# Fitting a nanobody to an NlpC/P60 domain

How does a binder grip a surface where small nonpolar side chains, exposed backbone and acidic groups lie side by side? Burying the nonpolar parts is favorable, but any polar group buried with them needs a replacement for the water it loses. That is the problem posed by this site on an NlpC/P60 domain-containing protein from Propionibacteriaceae.

Target sequence: MAENIAPGQLPAASVEEAMAKAASMTGNWGYQNMCLSLVATFYGYTSAGEVGAQQAAATISAAGQMHTDLTNIPVGALIWYDGTPVGNPYGHVAMYAGDGMVFSNGAPTGVGLIPLHEPADGWGEPIIGWSSVWLPTATK

Starting nanobody: QVQLQESGGGLVQAGGSLRLSCAASGSVSSSDMMGWYRQAPGKQREFVAISFGKRRVYAGSVKGRFTISRDNAKNTVYLQMNSLEPEDTAVYYCNVQGRRGDYWGQGTQVTVSA

The two are predicted to dock like this:
Amino acid sequence: MAENIAPGQLPAASVEEAMAKAASMTGNWGYQNMCLSLVATFYGYTSAGEVGAQQAAATISAAGQMHTDLTNIPVGALIWYDGTPVGNPYGHVAMYAGDGMVFSNGAPTGVGLIPLHEPADGWGEPIIGWSSVWLPTATK
Amino acid sequence: QVQLQESGGGLVQAGGSLRLSCAASGSVSSSDMMGWYRQAPGKQREFVAISFGKRRVYAGSVKGRFTISRDNAKNTVYLQMNSLEPEDTAVYYCNVQGRRGDYWGQGTQVTVSA
Repeated sequence: MAENIAPGQLPAASVEEAMAKAASMTGNWGYQNMCLSLVATFYGYTSAGEVGAQQAAATISAAGQMHTDLTNIPVGALIWYDGTPVGNPYGHVAMYAGDGMVFSNGAPTGVGLIPLHEPADGWGEPIIGWSSVWLPTATK
Repeated sequence: QVQLQESGGGLVQAGGSLRLSCAASGSVSSSDMMGWYRQAPGKQREFVAISFGKRRVYAGSVKGRFTISRDNAKNTVYLQMNSLEPEDTAVYYCNVQGRRGDYWGQGTQVTVSA
């Protein structure tokens, strides 16, 4: 299976398809502690690799592709969260659904909709920023 | 706790229309997801449509034919189903994804005859 590693490559699925996939997965408990794998699944990839969201976010930041202005986040963007303040070396990532909400694991329903700021406000994992869909460790 | 009461299912000829309703008892925030899923005999339950905030998301197979709408004052979600096809035959379930878990209705049968 081809993988989307490079910046600027189109994802395997459109934003509309990813939103529908996320909706279909709401209530799924199989992705606890697998947030990067979850967002990869939304976009049609079969694996997110072996690194966590914290390391992926660092790669995206080093490439200059992390955006910190939260005022006009595109639907489908990946939202990255810093696990360091709470001793979580894997961090967190979710998909922006619009209207201040993200699709994420760690919701009361397993996979589900939570407020954009909930990982920061409720879990102690501040927002790093957002990026376009770029999964630097997605499997080939 | 949230309890869901579905209505509006029935038998309809291909090309016809039905409107499903699902009334929720209890408090449901406009940011909570309300939506519709369906299950045909011998198949897994599949996503149909959801609503949260101002967003509406549809399965590809129903987009353009089905419309989800929501009346927050009545805690009710609707599914308008137009241009029905035999493959739309299924039990349709209302779902609310709340802060403490999910809630499902009992289902309402929709049967589309050729």

Residues are numbered sequentially along each chain, without an antibody numbering scheme. Every structure and every effect on binding here comes from computation, not experiment.

At the start, the binder's framework meets a target helix, CDR2 reaches from that helix to the neighboring strands, and CDR3 touches target loops. Mutations are always in the binder, and each design is compared with the best so far, called the working design.

## Design 1: D102N

Q: What would you expect D102N to do to binding, if anything?

A: It is predicted to strengthen it, and N102 is carried forward. This CDR3 residue rests against target T109 as either aspartate or asparagine. Meanwhile, binder Q97 leaves target T26 and gains a hydrogen bond to the backbone of target L113. Removing the charge may help the loop settle.

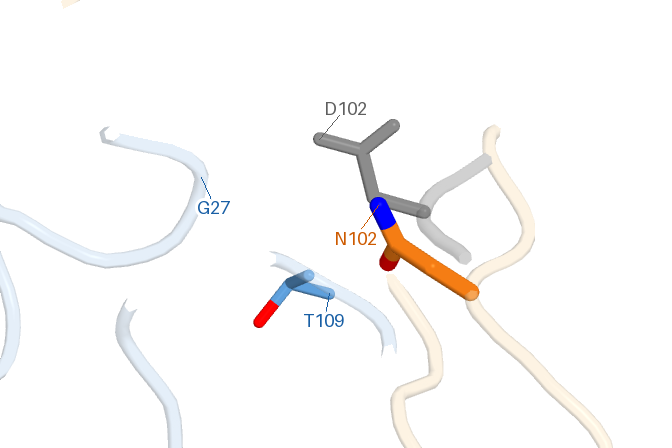
D102N is shown near target G27 and T109, with the old side chain gray, the new one orange and target residues blue. These views use one predicted model apiece and draw its polar contacts as dashes; the description keeps to bonds found in a majority of the models.

## Design 2: S31T

Q: Is S31T likely to be affinity-enhancing, affinity-reducing or affinity-neutral?

A: It is predicted to be about neutral and is not kept. Serine and threonine at this CDR1 position both merely graze target M101, so the added methyl group seems to find little to do.

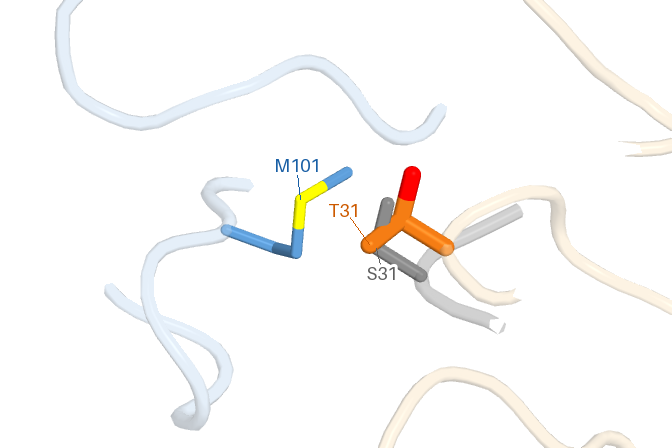
S31T is shown beside target M101.

## Design 3: S31N, R55L, V57L and Q97M

Q: Is the variant with S31N, R55L, V57L and Q97M predicted to be the better binder?

A: No, it is predicted to be far worse, with no reliable binding pose. Previously, binder S31 brushed target M101, R55 lay against target D99, and V57 covered target M19 and A20. Binder Q97 hydrogen-bonded to target T109 and L113, which methionine's side chain could not replicate. No single mutation can be blamed.

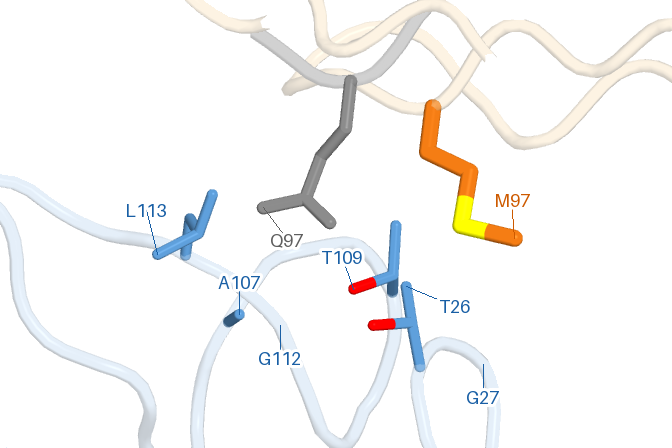
Q97M is shown with target T26, T109, G112 and L113.

## Design 4: R55H and V57I

Q: Where would R55H with V57I stand relative to the working design?

A: Far behind, in the prediction, and the model cannot place it confidently. In CDR2, histidine has less reach than the arginine that met target D99, while isoleucine adds bulk against target M19 and A20. Either could be responsible.

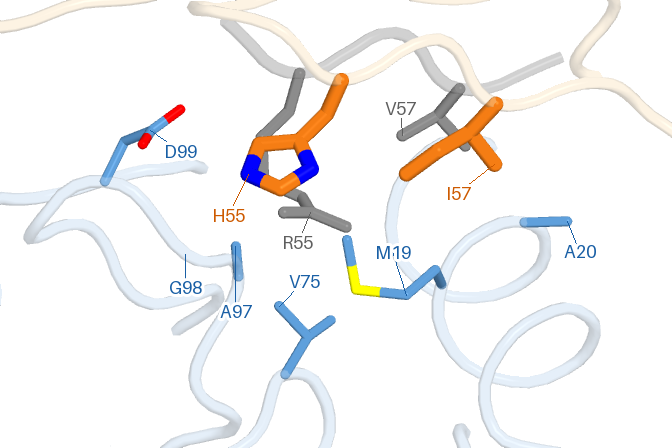
R55H and V57I are shown near target M19, A20 and D99.

## Design 5: F52L and G98R

Q: How would you expect F52L with G98R to affect binding?

A: The pair is predicted to weaken it greatly, leaving no dependable pose. Binder F52, in CDR2, spreads its ring over target A97, M101 and L113, a patch leucine may cover less well. Binder G98, in CDR3, only skims target P108, and arginine adds bulk and charge there. The two effects cannot be separated here.

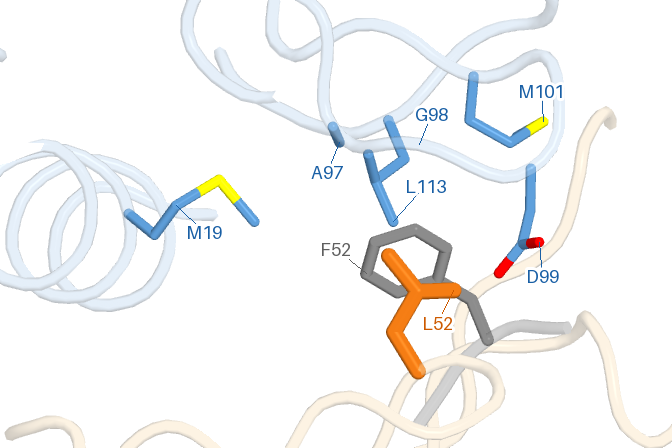
F52L is shown with target A97, M101 and L113.

## Design 6: I50P and F52L

Q: Would you class I50P with F52L as raising, lowering or preserving affinity?

A: Predicted affinity falls sharply, and no convincing complex forms. Binder I50 sat against target A23. Proline removes a backbone hydrogen-bond donor and could distort the start of CDR2, while position 52 again loses its ring.

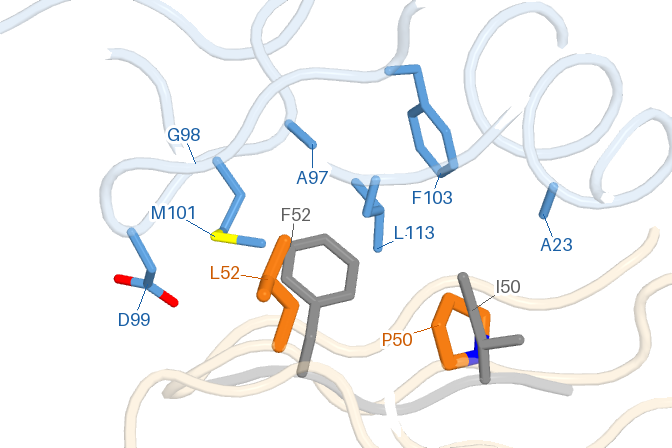
I50P and F52L are shown near target A23, A97, M101 and L113.

## Design 7: R55Q

Q: Is the R55Q variant predicted to bind better?

A: Yes, and it becomes the working design. Arginine formed a salt bridge with target D99 at the start, but in the design being replaced it only rests against that residue. Glutamine hydrogen-bonds to D99 and also touches target G98. A shorter, neutral amide apparently fits this turn better.

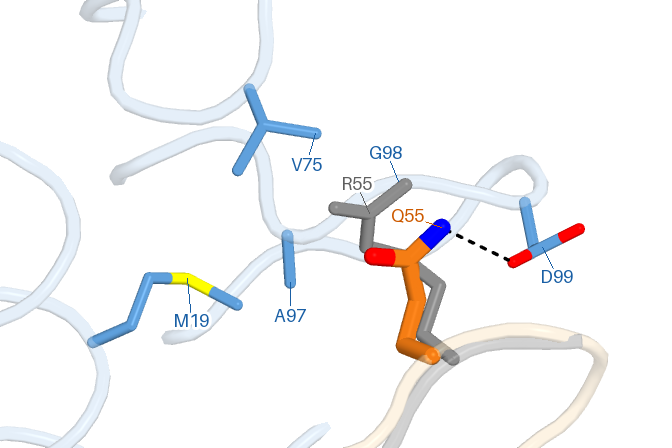
R55Q is shown with target G98 and D99.

## Design 8: F52N and N102T

Q: Does F52N with N102T come out ahead of, behind or level with the working design?

A: It is predicted to fall far behind, with its position on the target uncertain. Asparagine puts a small polar group where the ring covered target A97, M101 and L113, a plausible cost. However, threonine also replaces the binder residue touching target T109, so the cause is not isolated.

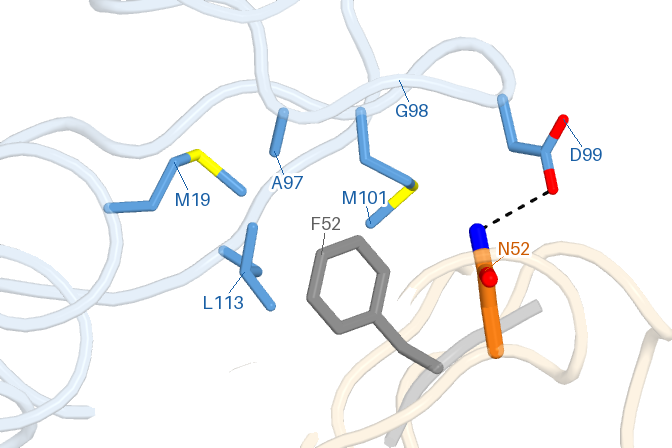
F52N is shown near target A97, M101 and L113.

## Design 9: K54Y and Q97H

Q: What should K54Y with Q97H do to the strength of binding?

A: The prediction is a large weakening. Yet tyrosine in CDR2 keeps lysine's packing and backbone hydrogen bond with target D99. Histidine in CDR3 keeps the contact with target T109, adds a hydrogen bond to it and reaches target T26. These contacts do not explain the loss.

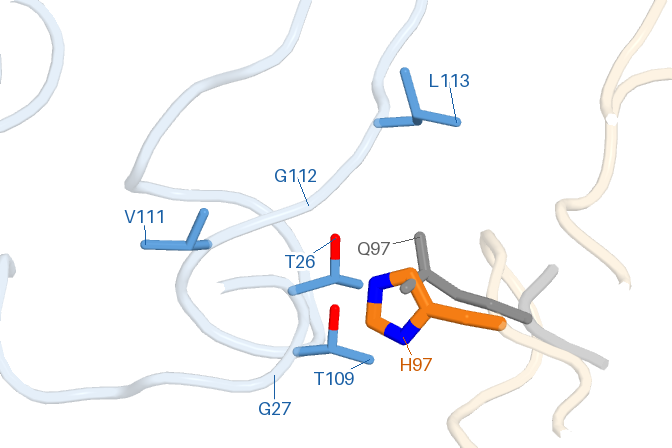
Q97H is shown with target T26, T109 and L113.

## Design 10: F52Y

Q: How would you categorise the effect of F52Y on affinity?

A: As roughly neutral in the prediction, so the working design keeps F52. Tyrosine preserves the packing on target A97, M101 and L113 and adds a hydrogen bond to the A97 backbone. That bond may only repay the cost of taking the hydroxyl out of water.

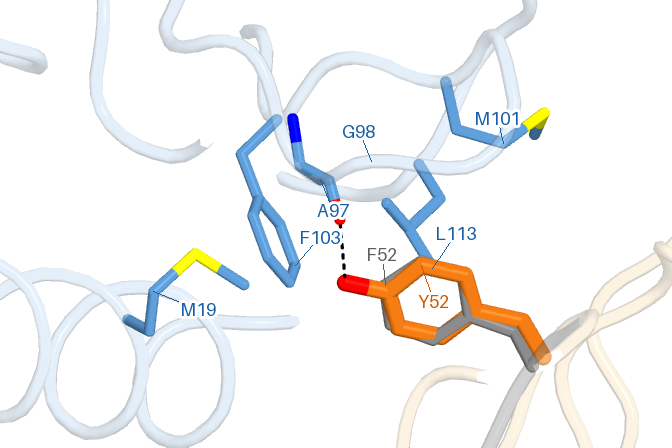
F52Y is shown with target A97, M101 and L113.

## Design 11: M33L and Q55R

Q: Is the variant with M33L and Q55R predicted to be the stronger binder?

A: No, it is predicted to be much weaker and has no trustworthy pose. Q55R gives up glutamine's hydrogen bond to target D99, but it simply restores design 1, which did dock. That points to M33L in CDR1. Flexible methionine lay against target L113, and branched leucine may fit the space poorly.

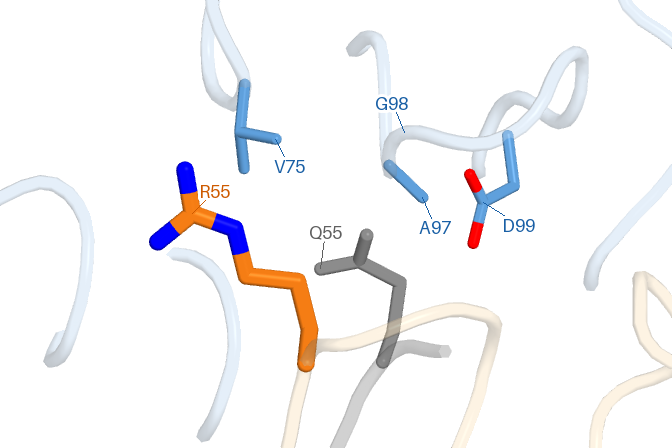
Q55R is shown near target G98 and D99.

## Design 12: V57A and Y58L

Q: Where would you place V57A with Y58L against the working design?

A: Its predicted binding is far poorer, and no clear pose emerges. Alanine offers less surface than valine did to target M19 and A20. Binder Y58 hardly meets target A20, but it could support CDR2's shape. Both CDR2 side chains shrink, and either might matter.

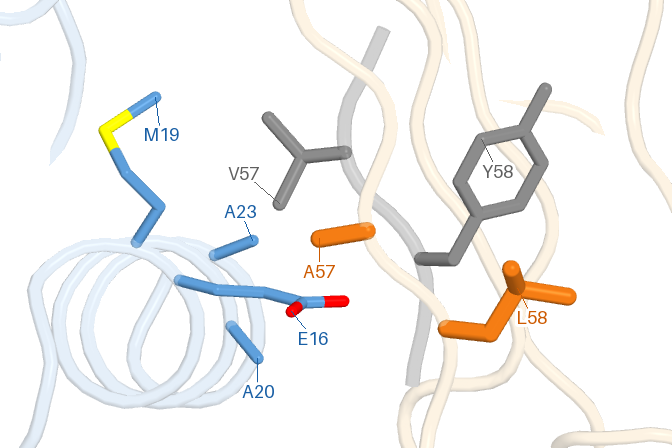
V57A and Y58L are shown near target M19 and A20.

## Design 13: I50K

Q: What effect on binding would you expect from I50K?

A: A large predicted weakening, with no credible docking arrangement. Isoleucine made a nonpolar contact with target A23. Lysine probably brings a charge into a sheltered spot with no partner to offset it.

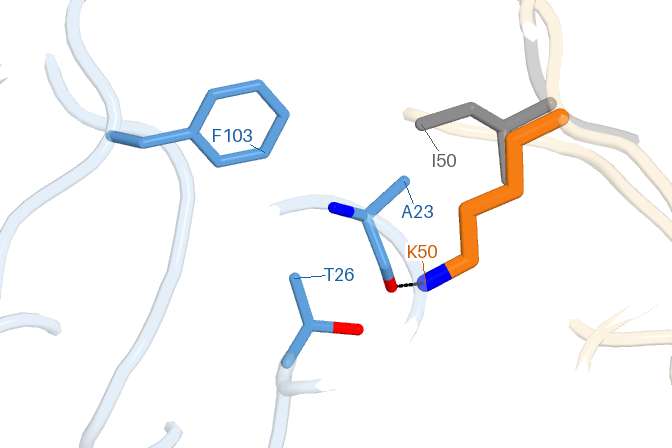
I50K is shown with target A23, T26 and F103.

## Design 14: G98T and R99L

Q: Would G98T with R99L enhance affinity, reduce it or leave it alone?

A: The pair is predicted to enhance it, and both CDR3 mutations are kept. Arginine only brushed target P115, whereas leucine lies against target I114, P115 and E118. Threonine lightly touches target P108, where glycine had no steady contact. Binder K54 loses its packing on target D99. Leucine's new nonpolar contacts are a likely source of the gain, though it is not tested alone.

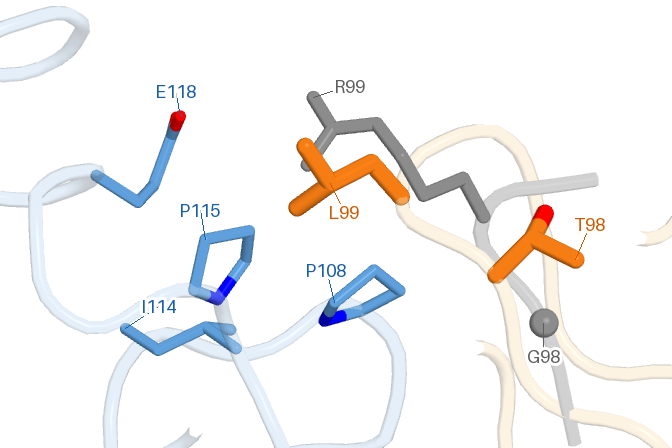
G98T and R99L are shown with target P108, I114, P115 and E118.

## Design 15: F52L

Q: Is the variant with F52L alone predicted to bind better?

A: No, far worse, and the model finds no secure pose. This isolates a mutation that designs 5 and 6 combined with others. Leucine is nonpolar too, so the patch at target A97, M101 and L113 seems to need a ring's broad, flat shape.

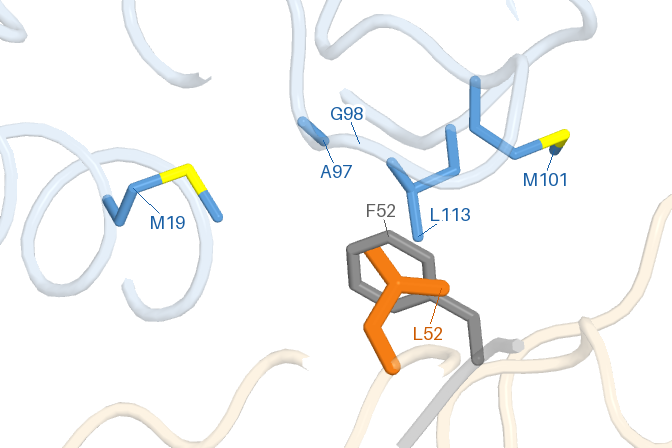
F52L is shown beside target A97, M101 and L113.

## Design 16: S29L, S31T, F52Y and V57W

Q: Where does the variant with S29L, S31T, F52Y and V57W stand relative to the working design?

A: It is predicted to be ahead, and all four mutations are carried forward. Valine covered target M19 and A20, while the larger tryptophan spans target E16, M19 and V75. Binder T31 now sits against target M101, and Y52 keeps the ring contacts while hydrogen-bonding to the backbone of target A97. Position 29 has no steady contact before or after, and binder M33 leaves target L113.

S31T and F52Y were each about neutral earlier, which makes tryptophan a tempting explanation, but the mutations may act together.

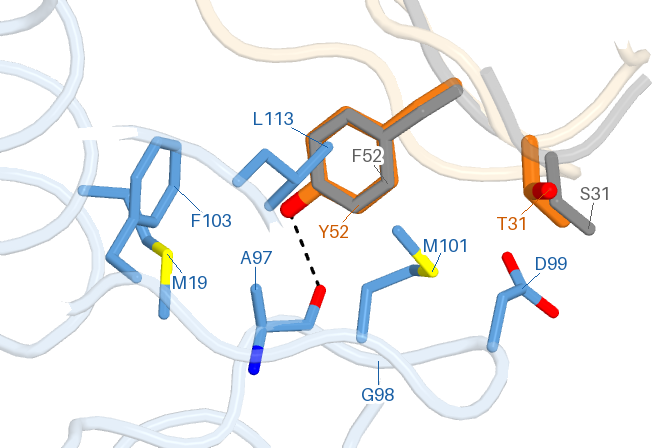
F52Y and S31T are shown with target A97, M101 and L113.

## Design 17: Y52K

Q: What would you expect Y52K to do to binding?

A: It is predicted to weaken it severely, and the pose becomes unreliable. Tyrosine covered target A97, M101 and L113 and bonded to the A97 backbone. A thin, charged chain is presumably a poor substitute on this nonpolar patch.

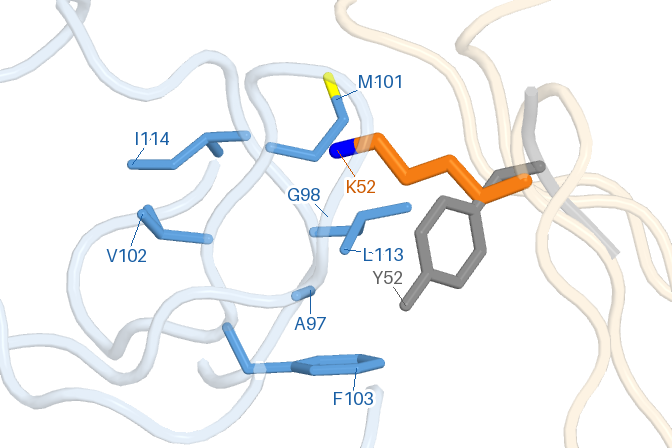
Y52K, laid onto the earlier design's pose, is shown near target A97, M101 and L113.

## Design 18: I50K

Q: In this working design, is I50K affinity-enhancing, affinity-reducing or affinity-neutral?

A: It is predicted to be strongly affinity-reducing, again without a believable pose. Binder I50 still rests on target A23, and the mutations adopted since design 13 apparently do nothing to accommodate a charge there.

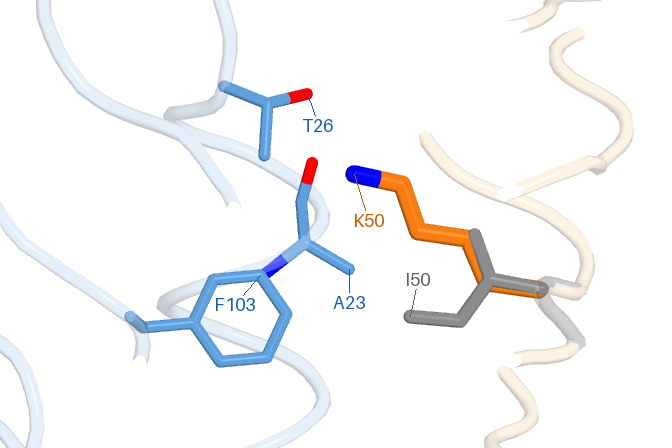
I50K, laid onto the earlier design's pose, is shown near target A23, T26 and F103.

## What this target wants

Design 16 is the best overall, with a confidently modelled interface and far better predicted binding than the start. It carries S29L, S31T, F52Y, R55Q, V57W, G98T, R99L and D102N.

Final sequence: QVQLQESGGGLVQAGGSLRLSCAASGSVLSTDMMGWYRQAPGKQREFVAISYGKQRWYAGSVKGRFTISRDNAKNTVYLQMNSLEPEDTAVYYCNVQTLRGNYWGQGTQVTVSA

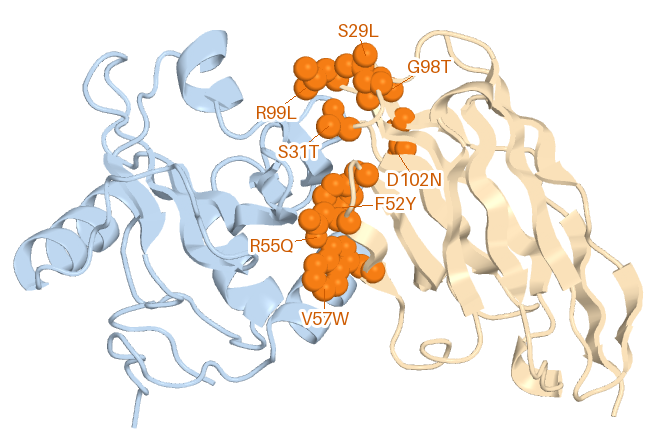
The final complex has the target in pale blue, the binder in pale orange and side chains that differ from the start as orange spheres.

The predictions favor an aromatic ring, phenylalanine or tyrosine, at binder position 52 over target A97, M101 and L113, and nonpolar isoleucine at 50 against target A23. They prefer neutral amides to the original charges at binder 55, beside target D99, and 102, beside target T109. Tryptophan at binder 57 along the helix and leucine at 99 on target I114 and P115 also appear favorable, though each arrives with other mutations.

The framework contributes untested contacts: binder Y37 bonds to the backbone of target A23, F47 covers target A20, A23 and S24, and K63 pairs with target E16.

The predictions argue against losing the ring at binder 52, putting lysine at 50 or 52, or replacing M33 with leucine. They also caution that an added hydrogen bond does not by itself mean stronger binding.